Side-chain changes in an antibody Fv directed at a Pseudomonas phage protein

The target was a phage tail assembly chaperone-like domain-containing protein from Pseudomonas.

Target sequence: MFAKWIEEDGRFAFELTDNGGIEISDDEHAALFEPHQMVKIIGRGVDGRPELQDPPQPTADELAAIERTWRDNQLSLTDGVVTRHRDELEDGSETTLTATQYAELQTYRRVLRGWPESGEFPLKEHRPVAPSWLAIQSQ

Starting Fv, with each chain numbered sequentially: VH: EVQLVESGGGLVQPGGSLRLSCAASGFTLSYDFMHWVRQAPGKGLEWVASILASNGYTYYADSVKGRFTISADTSKNTAYLQMNSLRAEDTAVYYCARHIAGYPYALDYWGQGTLVTVSS VL: DIQMTQSPSSLSASVGDRVTITCRASQSIDYFLAWYQQKPGKAPKLLIYSGYRLQSGVPSRFSGSRSGTDFTLTISSLQPEDFATYYCQQSASPSWTFGQGTKVEIK

Predicted structure:
């Protein structure tokens, strides 16, 4: 079995006949495709041979995109809560949120809008924390 | 340009057989792990079988094991699905598909499908 | 087999809406999840692989995210061409299981 790295495609070509690649055993080839417990990709090792690797880590740009999407989703999920509170005030109805809860919500949304400028961005573990009561309202 | 074209679908009685073909162009079949995925009318997607054309290593869904055989002919750049002992629940559009580089089970190119109808 | 539980089964939305679709794996699949879009009479189209990586040619309004075994597909501002059925698929182990699908319909 022969494994040739195809630069244009970022993958190996595997053939029974010599394709100009590295000769690998049938056992080496079978191990690359063994459906085992740890999920791996087939990458190029330091010796040029095919090997099972962990997937590439997210780039800084990919992490930033993930965190901006999360932030936008949090703002979107809370838009309805803000609109409801404002409508209740306009109607003179009893509001679902207390004035304190509404102030906490507005603070959370302000912190969300500034998340990309935070010194902790894009670290997921340092995301702005929602008020505890909000998960009940948003669910 | 990568293309996959399925053929060989049709009407068949229960217990009958059909052979589906997937003609590949724009890439060499021996480079890639090939898949068959089916979709019953009005239903979701179901993986059926996979082959690495270079050495004939194969996987099958439990629902088709012992009845279906996936194969490849690298000289014709074509994969095949031999379907035996067909049942009404095998009625579906059958797609062949190729994976994205480095991710052998994430499917980036699909054919347009071929319809298999199993009915009396 | 790893079960993929997709929700909701359908939703109605308007152009410009933010849409989220969730897929839950019955066990850890790391980031080995793909999202597909399918329009009636057409083959599925890959949108997202590796849970969050955008396939080439897919608009940036599509994004994927993961929290443990929960995966989310988000369309930030729904367009007319986005009315379709969406499927997740785990790519961690055989049998490469698909979710049941989510039909996104015009309101």
């Amino acid at each position: 079995m022969f494994a040739k790295w195809i630069e244009e495609d970022g993958r190996f070509a595997f053939e029974l006949t010599d394709n100009g690649g590295i000769e690998i055993s049938d056992d080496e080839h079978a191990a690359l495709f063994e459906p085992h417990q740890m999920v791996k990709i087939i990458g190029r090792g330091v010796d040029g041979r095919p090997e099972l690797q962990d997937p590439p880590q997210p780039t800084a740009d990919e992490l930033a995109a993930i965190e901006r999407t999360w932030r936008d989703n949090q703002l979107s999920l809370t838009d309805g809560v803000v609109t409801r509170h404002r409508d209740e005030l306009e109607d003179g109805s009893e509001t679902t949120l207390t004035a304190t809860q509404y102030a906490e919500l507005q603070t959370y949304r302000r912190v969300l809008r500034g998340w990309p400028e935070s010194g902790e961005f894009p670290l997921k573990e340092h995301r702005p924390v929602a008020p505890s009561w909000l998960a009940i309202q948003s669910q | 340009e990568v293309q996959l074209v399925e053929s060989g679908g049709g009407l068949v009685q229960p217990g009958g057989s059909l052979r589906l073909s997937c003609a590949a162009s724009g890439f060499t079949l021996s480079y890639d792990f090939m898949h068959w995925v089916r979709q019953a009318p009005g239903k979701g997607l179901e993986w059926v079988a996979s082959i690495l054309a270079s050495n004939g290593y194969t996987y099958y869904a439990d629902s088709v094991k012992g009845r279906f055989t996936i194969s490849a002919d690298t000289s014709k750049n074509t994969a095949y699905l031999q379907m035996n002992s067909l049942r009404a629940e095998d009625t579906a559009v059958y797609y062949c598909a190729r994976h994205i580089a480095g991710y052998p089970y994430a499917l980036d190119y699909w054919g347009q499908g071929t319809l298999v109808t199993v009915s009396s | 087999d790893i079960q993929m539980t997709q929700s909701p089964s359908s939703l109605s939305a308007s152009v410009g809406d933010r849409v989220t679709i969730t897929c839950r794996a019955s066990q850890s699949i790391d980031y080995f999840l793909a999202w597909y879009q399918q329009k009636p009479g057409k083959a599925p189209k890959l949108l997202i692989y590796s849970g969050y990586r955008l396939q080439s040619g897919v608009p940036s309004r599509f994004s994927g995210s993961r929290s443990g075994t929960d995966f989310t597909l988000t369309i930030s501002s729904l367009q007319p061409e986005d009315f379709a059925t969406y499927y997740c698929q785990q790519s961690a182990s055989p049998s490469w299981t698909f979710g049941q699908g989510t039909k996104v319909e015009i309101k």

All structures and binding effects were computed with a model rather than measured.

1. The bottom line on heavy-chain L52M with light-chain Y52H was poorer predicted binding than the starting design, the first reference. Heavy-chain Leu52 had rested on target Phe33, and light-chain Tyr52 on target Pro58, Glu62 and Ile66. The candidate could not be placed reliably, so neither change could be singled out.

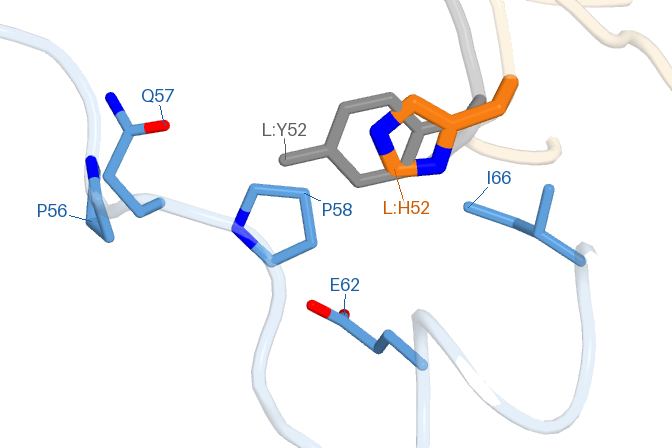
Light-chain Y52H near target Pro58, Glu62 and Ile66, with the old side chain gray, the new one orange and target residues blue. Only one of the repeated predictions is pictured each time, with dashes for its possible hydrogen bonds; the discussion ignores those that don't recur across predictions.

2. According to the model, heavy-chain R98W with light-chain F32E likely had little effect on binding. Tryptophan lay against target Arg11, removing a close pairing of positive charges, while glutamate kept target Val39 but exchanged Pro55 for Met38. The pose shifted, and gains may have offset losses.

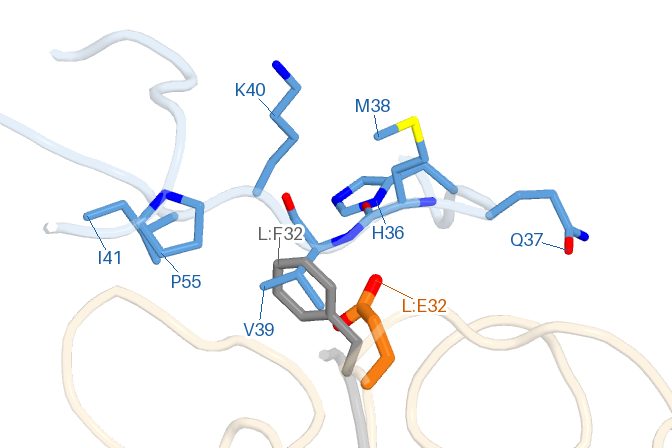
Light-chain F32E near target Met38, Val39 and Pro55.

3. The candidate carrying heavy-chain Y59S, R98K and A101L was predicted to associate less readily than the reference. No dependable pose emerged. Serine probably could not replace Tyr59, which had hydrogen-bonded to the target Phe33 backbone and touched Pro35, and lysine retained the positive charge formerly near target Arg11.

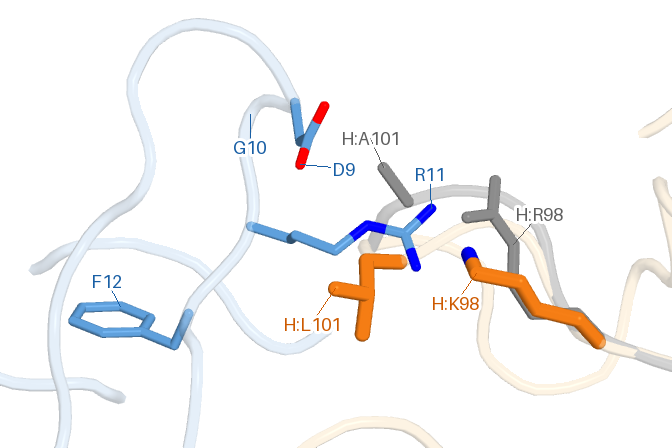
Heavy-chain A101L and R98K, laid onto the earlier pose, near target Arg11.

4. Following heavy-chain Y31V and Y59V, the complex showed essentially unchanged predicted binding. In a shifted pose, Val31 met target Met1, Phe14 and Leu16 instead of Ala13, and heavy-chain Thr28 hydrogen-bonded to target Glu15. Against this, the Tyr59 contacts disappeared, as did a salt bridge between heavy-chain Asp32 and target Arg11.

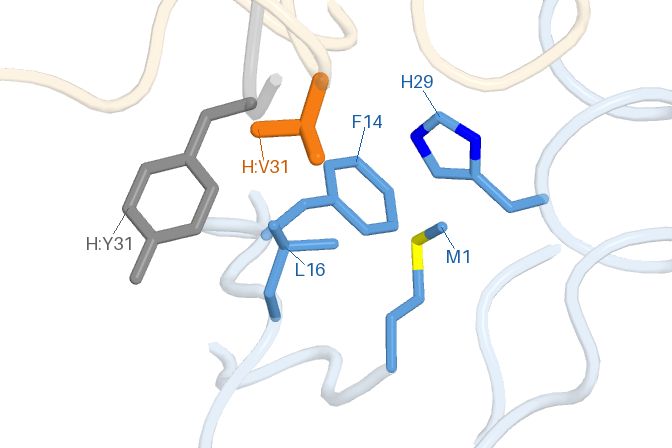
Heavy-chain Y31V near target Met1, Phe14 and Leu16, with the old binder laid onto the new pose.

5. For heavy-chain Y31L with N55R, the result was improved predicted binding. Leu31 settled against target Phe14, Glu15 and Leu16. Whereas Asn55 had only touched target His29, arginine hydrogen-bonded to it, formed a salt bridge with Asp26 and lay along Ala30 and Phe33. Its length and charge plausibly suited this helix, although heavy-chain Asp32 lost its salt bridge. This candidate became the reference.

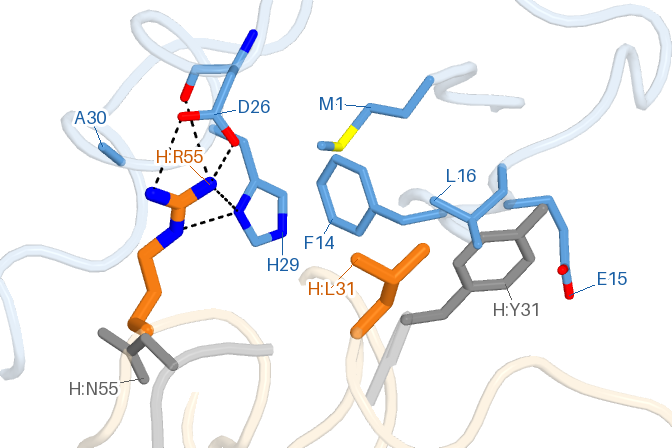
Heavy-chain Y31L and N55R near target Phe14, Leu16, Asp26 and His29, with the old binder laid onto the new pose.

6. The model suggested that heavy-chain I100L with light-chain Y31D and Y49A diminished binding. Leu100 still touched target Arg11, but the light-chain changes gave up packing on target Pro58 and a marginal contact with Asp9. Heavy-chain Arg55, though unaltered, lost its bonds to target Asp26 and His29, which may explain the decline.

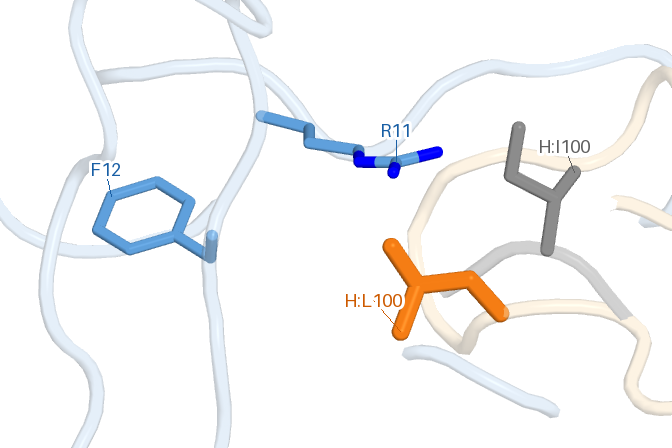
Heavy-chain I100L beside target Arg11 and Phe12.

7. With heavy-chain Y57I and light-chain Y31K and S56T, the Fv was expected to engage the target less readily. The two tyrosines had packed against target Pro35 and Pro58, respectively, whereas Ser56 had no lasting contact. With the new pose uncertain, the cause remained unresolved.

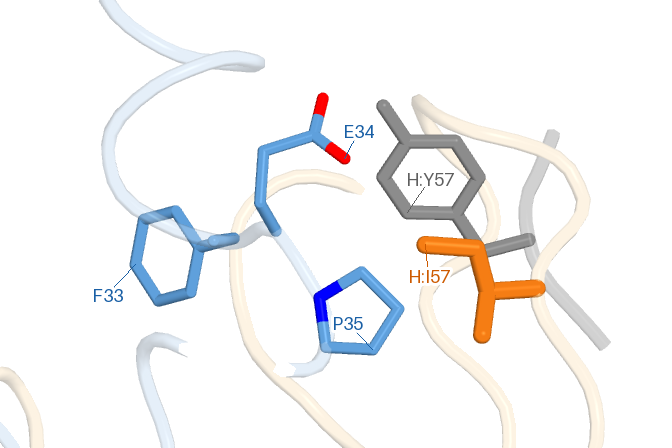
Heavy-chain Y57I near target Phe33, Glu34 and Pro35.

8. After heavy-chain L52W and Y105F and light-chain Q55Y, predicted binding was severely impaired. Of the original residues, only Leu52 had made substantial contact, with target Phe33. Tryptophan may have been too bulky there, but no reliable pose was available to confirm this.

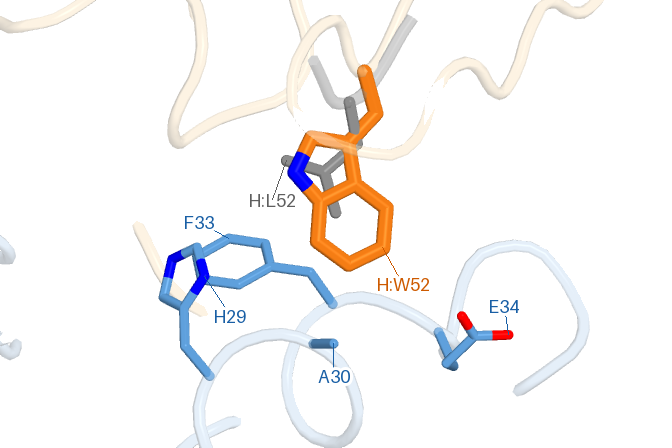
Heavy-chain L52W near target His29, Ala30 and Phe33.

9. The verdict on heavy-chain R55N with light-chain Y31F was poorer predicted binding. The model found no convincing placement. Phenylalanine preserved the ring that had touched target Pro58, so the likelier cause was the short, neutral asparagine, which could not form a salt bridge with target Asp26.

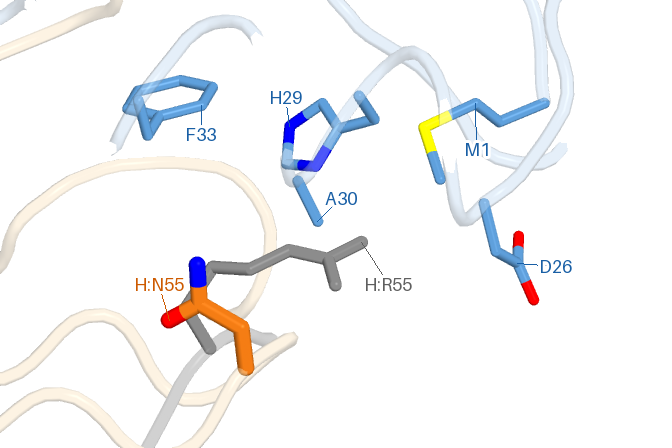
Heavy-chain R55N near target Asp26, His29 and Phe33.

10. By the model's account, heavy-chain P104F with light-chain F32W and Y52F likely enhanced binding. Pro104 had made no steady contact, but phenylalanine reached target Ile41, Pro55 and Pro56. Trp32 kept target Val39 and Pro55, trading Ile41 for Lys40, while Phe52 retained its packing without the hydrogen bond to target Glu62. Fuller coverage of this largely nonpolar patch probably helped, and all three changes were carried forward.

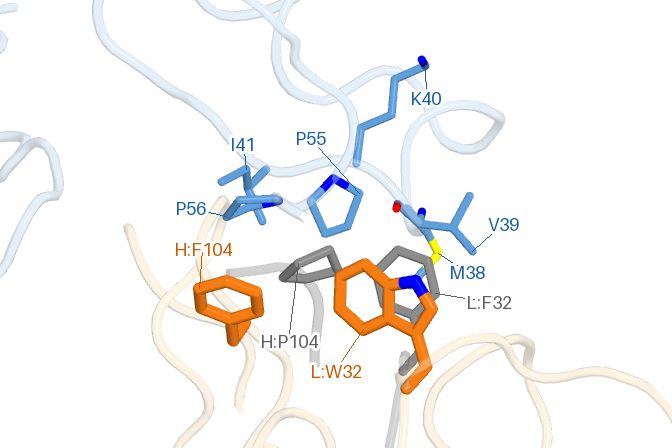
Light-chain F32W and heavy-chain P104F near target Val39, Lys40, Ile41, Pro55 and Pro56.

11. The candidate with light-chain D30E and R53Y was predicted to associate far less readily than the reference. Position 30 made no stable contact either way. Tyr53 only grazed target Pro56, Gln57 and Glu62 in a shifted pose, suggesting that the lost salt bridge from Arg53 to Glu62 had mattered.

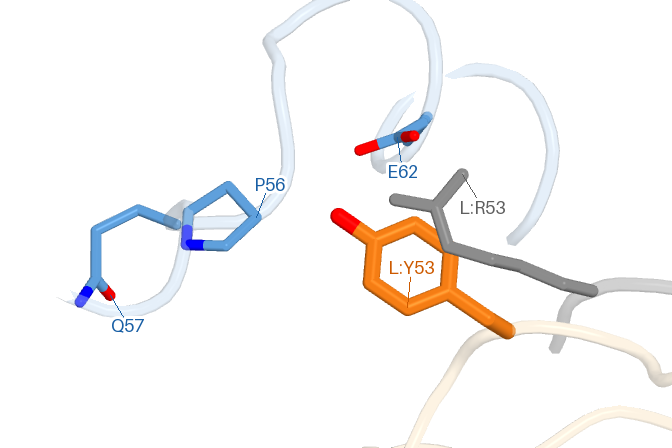
Light-chain R53Y near target Pro56, Gln57 and Glu62.

12. Following heavy-chain Y103W and light-chain Y31T and A92Y, the complex showed improved modelled binding. Trp103 gave up a hydrogen bond to the target Asp9 backbone but spread across Gly10, Arg11 and Ile41. Tyr92 packed against target Val39, which alanine had scarcely reached. The larger rings apparently outweighed the loss of target Pro58 contact at position 31, and this candidate became the reference.

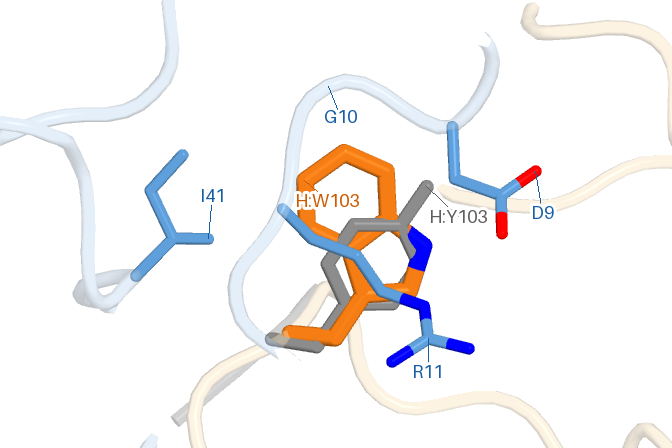
Heavy-chain Y103W near target Asp9, Gly10, Arg11 and Ile41.

13. Heavy-chain W103Y and F104Q with light-chain D30N came out with much poorer predicted binding. Tyr103 made no steady contact, and Gln104 kept target Ile41 but lost Pro55 and Pro56; position 30 remained unengaged. Heavy-chain Arg55 also lost its bonds to target Asp26 and His29. Since tyrosine had served at 103 earlier, the polar glutamine may have been the larger liability.

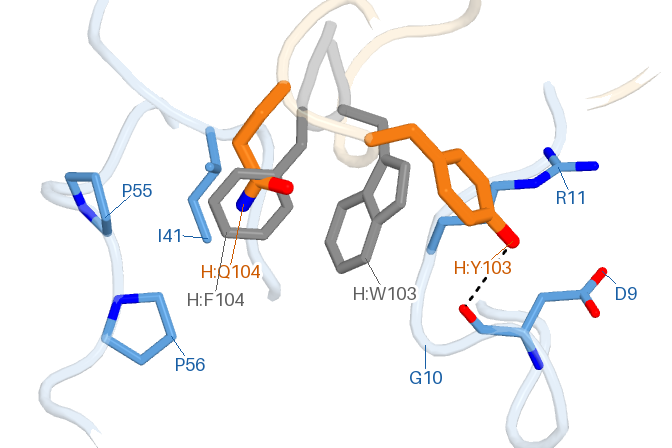
Heavy-chain W103Y and F104Q near target Arg11, Ile41, Pro55 and Pro56.

14. The model indicated that heavy-chain I100V with light-chain R53K likely weakened binding. Val100 still touched target Arg11. Lys53 preserved the salt bridge to target Glu62 but not arginine's hydrogen bond to the Pro56 backbone, hinting that charge alone was insufficient.

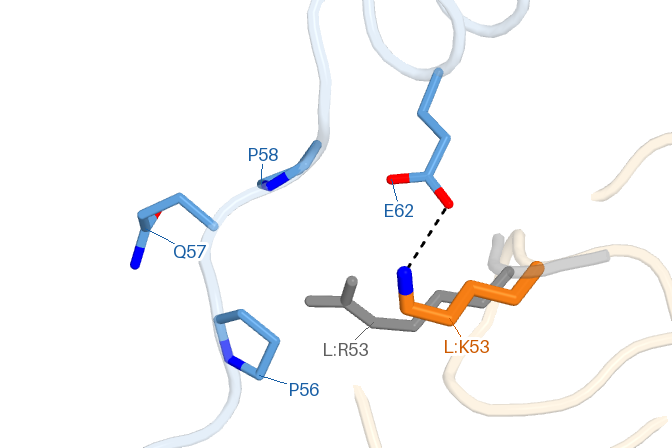
Light-chain R53K near target Pro56 and Glu62.

15. Bearing heavy-chain R55K and light-chain Y92G, the Fv was expected to bind less readily. Lysine kept the hydrogen bond to target His29 but lost the salt bridge to Asp26, and glycine left no side chain to cover target Val39. Either loss could have contributed.

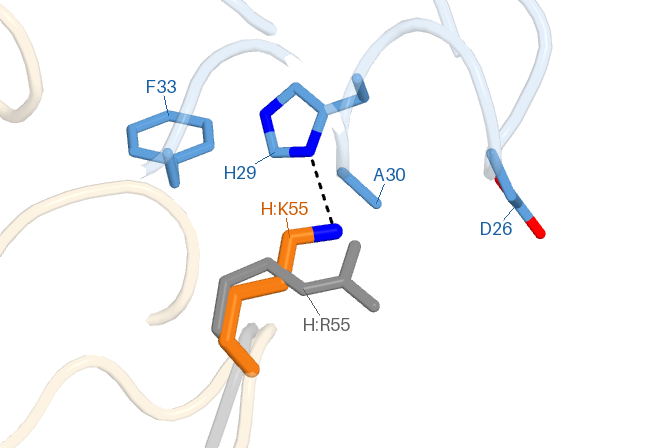
Heavy-chain R55K near target Asp26, His29, Ala30 and Phe33.

16. After heavy-chain Y57M and Y105N, predicted binding improved. Met57, like the tyrosine before it, only brushed target Phe33. Asn105 hydrogen-bonded to the target Met38 backbone, where Tyr105 had made no consistent contact, and heavy-chain Phe33 gained packing against target Phe33. These additions seemingly outweighed small losses elsewhere, and both changes were kept.

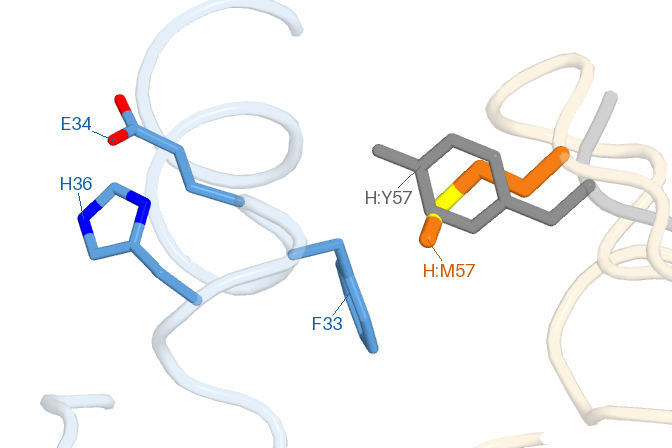
Heavy-chain Y57M near target Phe33, Glu34 and His36.

Candidate 16 was the best design overall. It combined the changes of candidates 5, 10, 12 and 16 and was predicted to bind far better than the starting Fv, with moderate confidence in the modelled interface.

Final sequence: VH: EVQLVESGGGLVQPGGSLRLSCAASGFTLSLDFMHWVRQAPGKGLEWVASILASRGMTYYADSVKGRFTISADTSKNTAYLQMNSLRAEDTAVYYCARHIAGWFNALDYWGQGTLVTVSS VL: DIQMTQSPSSLSASVGDRVTITCRASQSIDTWLAWYQQKPGKAPKLLIYSGFRLQSGVPSRFSGSRSGTDFTLTISSLQPEDFATYYCQQSYSPSWTFGQGTKVEIK

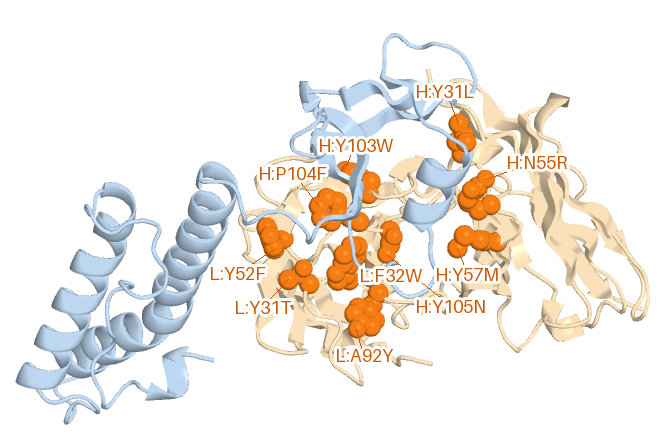
The whole final complex, with the target pale blue, the binder pale orange and side chains that differ from the start as orange spheres.

Because changes were always combined, the preferences at individual positions remained inferences. The predictions favored two arginines, each pairing a salt bridge with a hydrogen bond: heavy-chain Arg55 at target Asp26 and His29, and light-chain Arg53 at target Glu62 and the Pro56 backbone. They also favored large aromatic side chains over target Val39, Ile41 and Pro55, supplied by heavy-chain Phe104 and light-chain Trp32 and Tyr92, with heavy-chain Trp103 and Ile100 against target Arg11.

Elsewhere, the best models placed heavy-chain Leu31 on target Phe14 and Leu16, heavy-chain Leu52 on target Phe33, and light-chain Phe52 across target Pro58, Glu62 and Ile66. A small polar residue, heavy-chain Asn105, appeared to suit the target Met38 backbone. The predictions disfavored combinations that replaced either arginine, even with lysine, altered heavy-chain Leu52 or Ile100, or exchanged the rings at heavy-chain 104 and light-chain 92 for polar or minimal residues.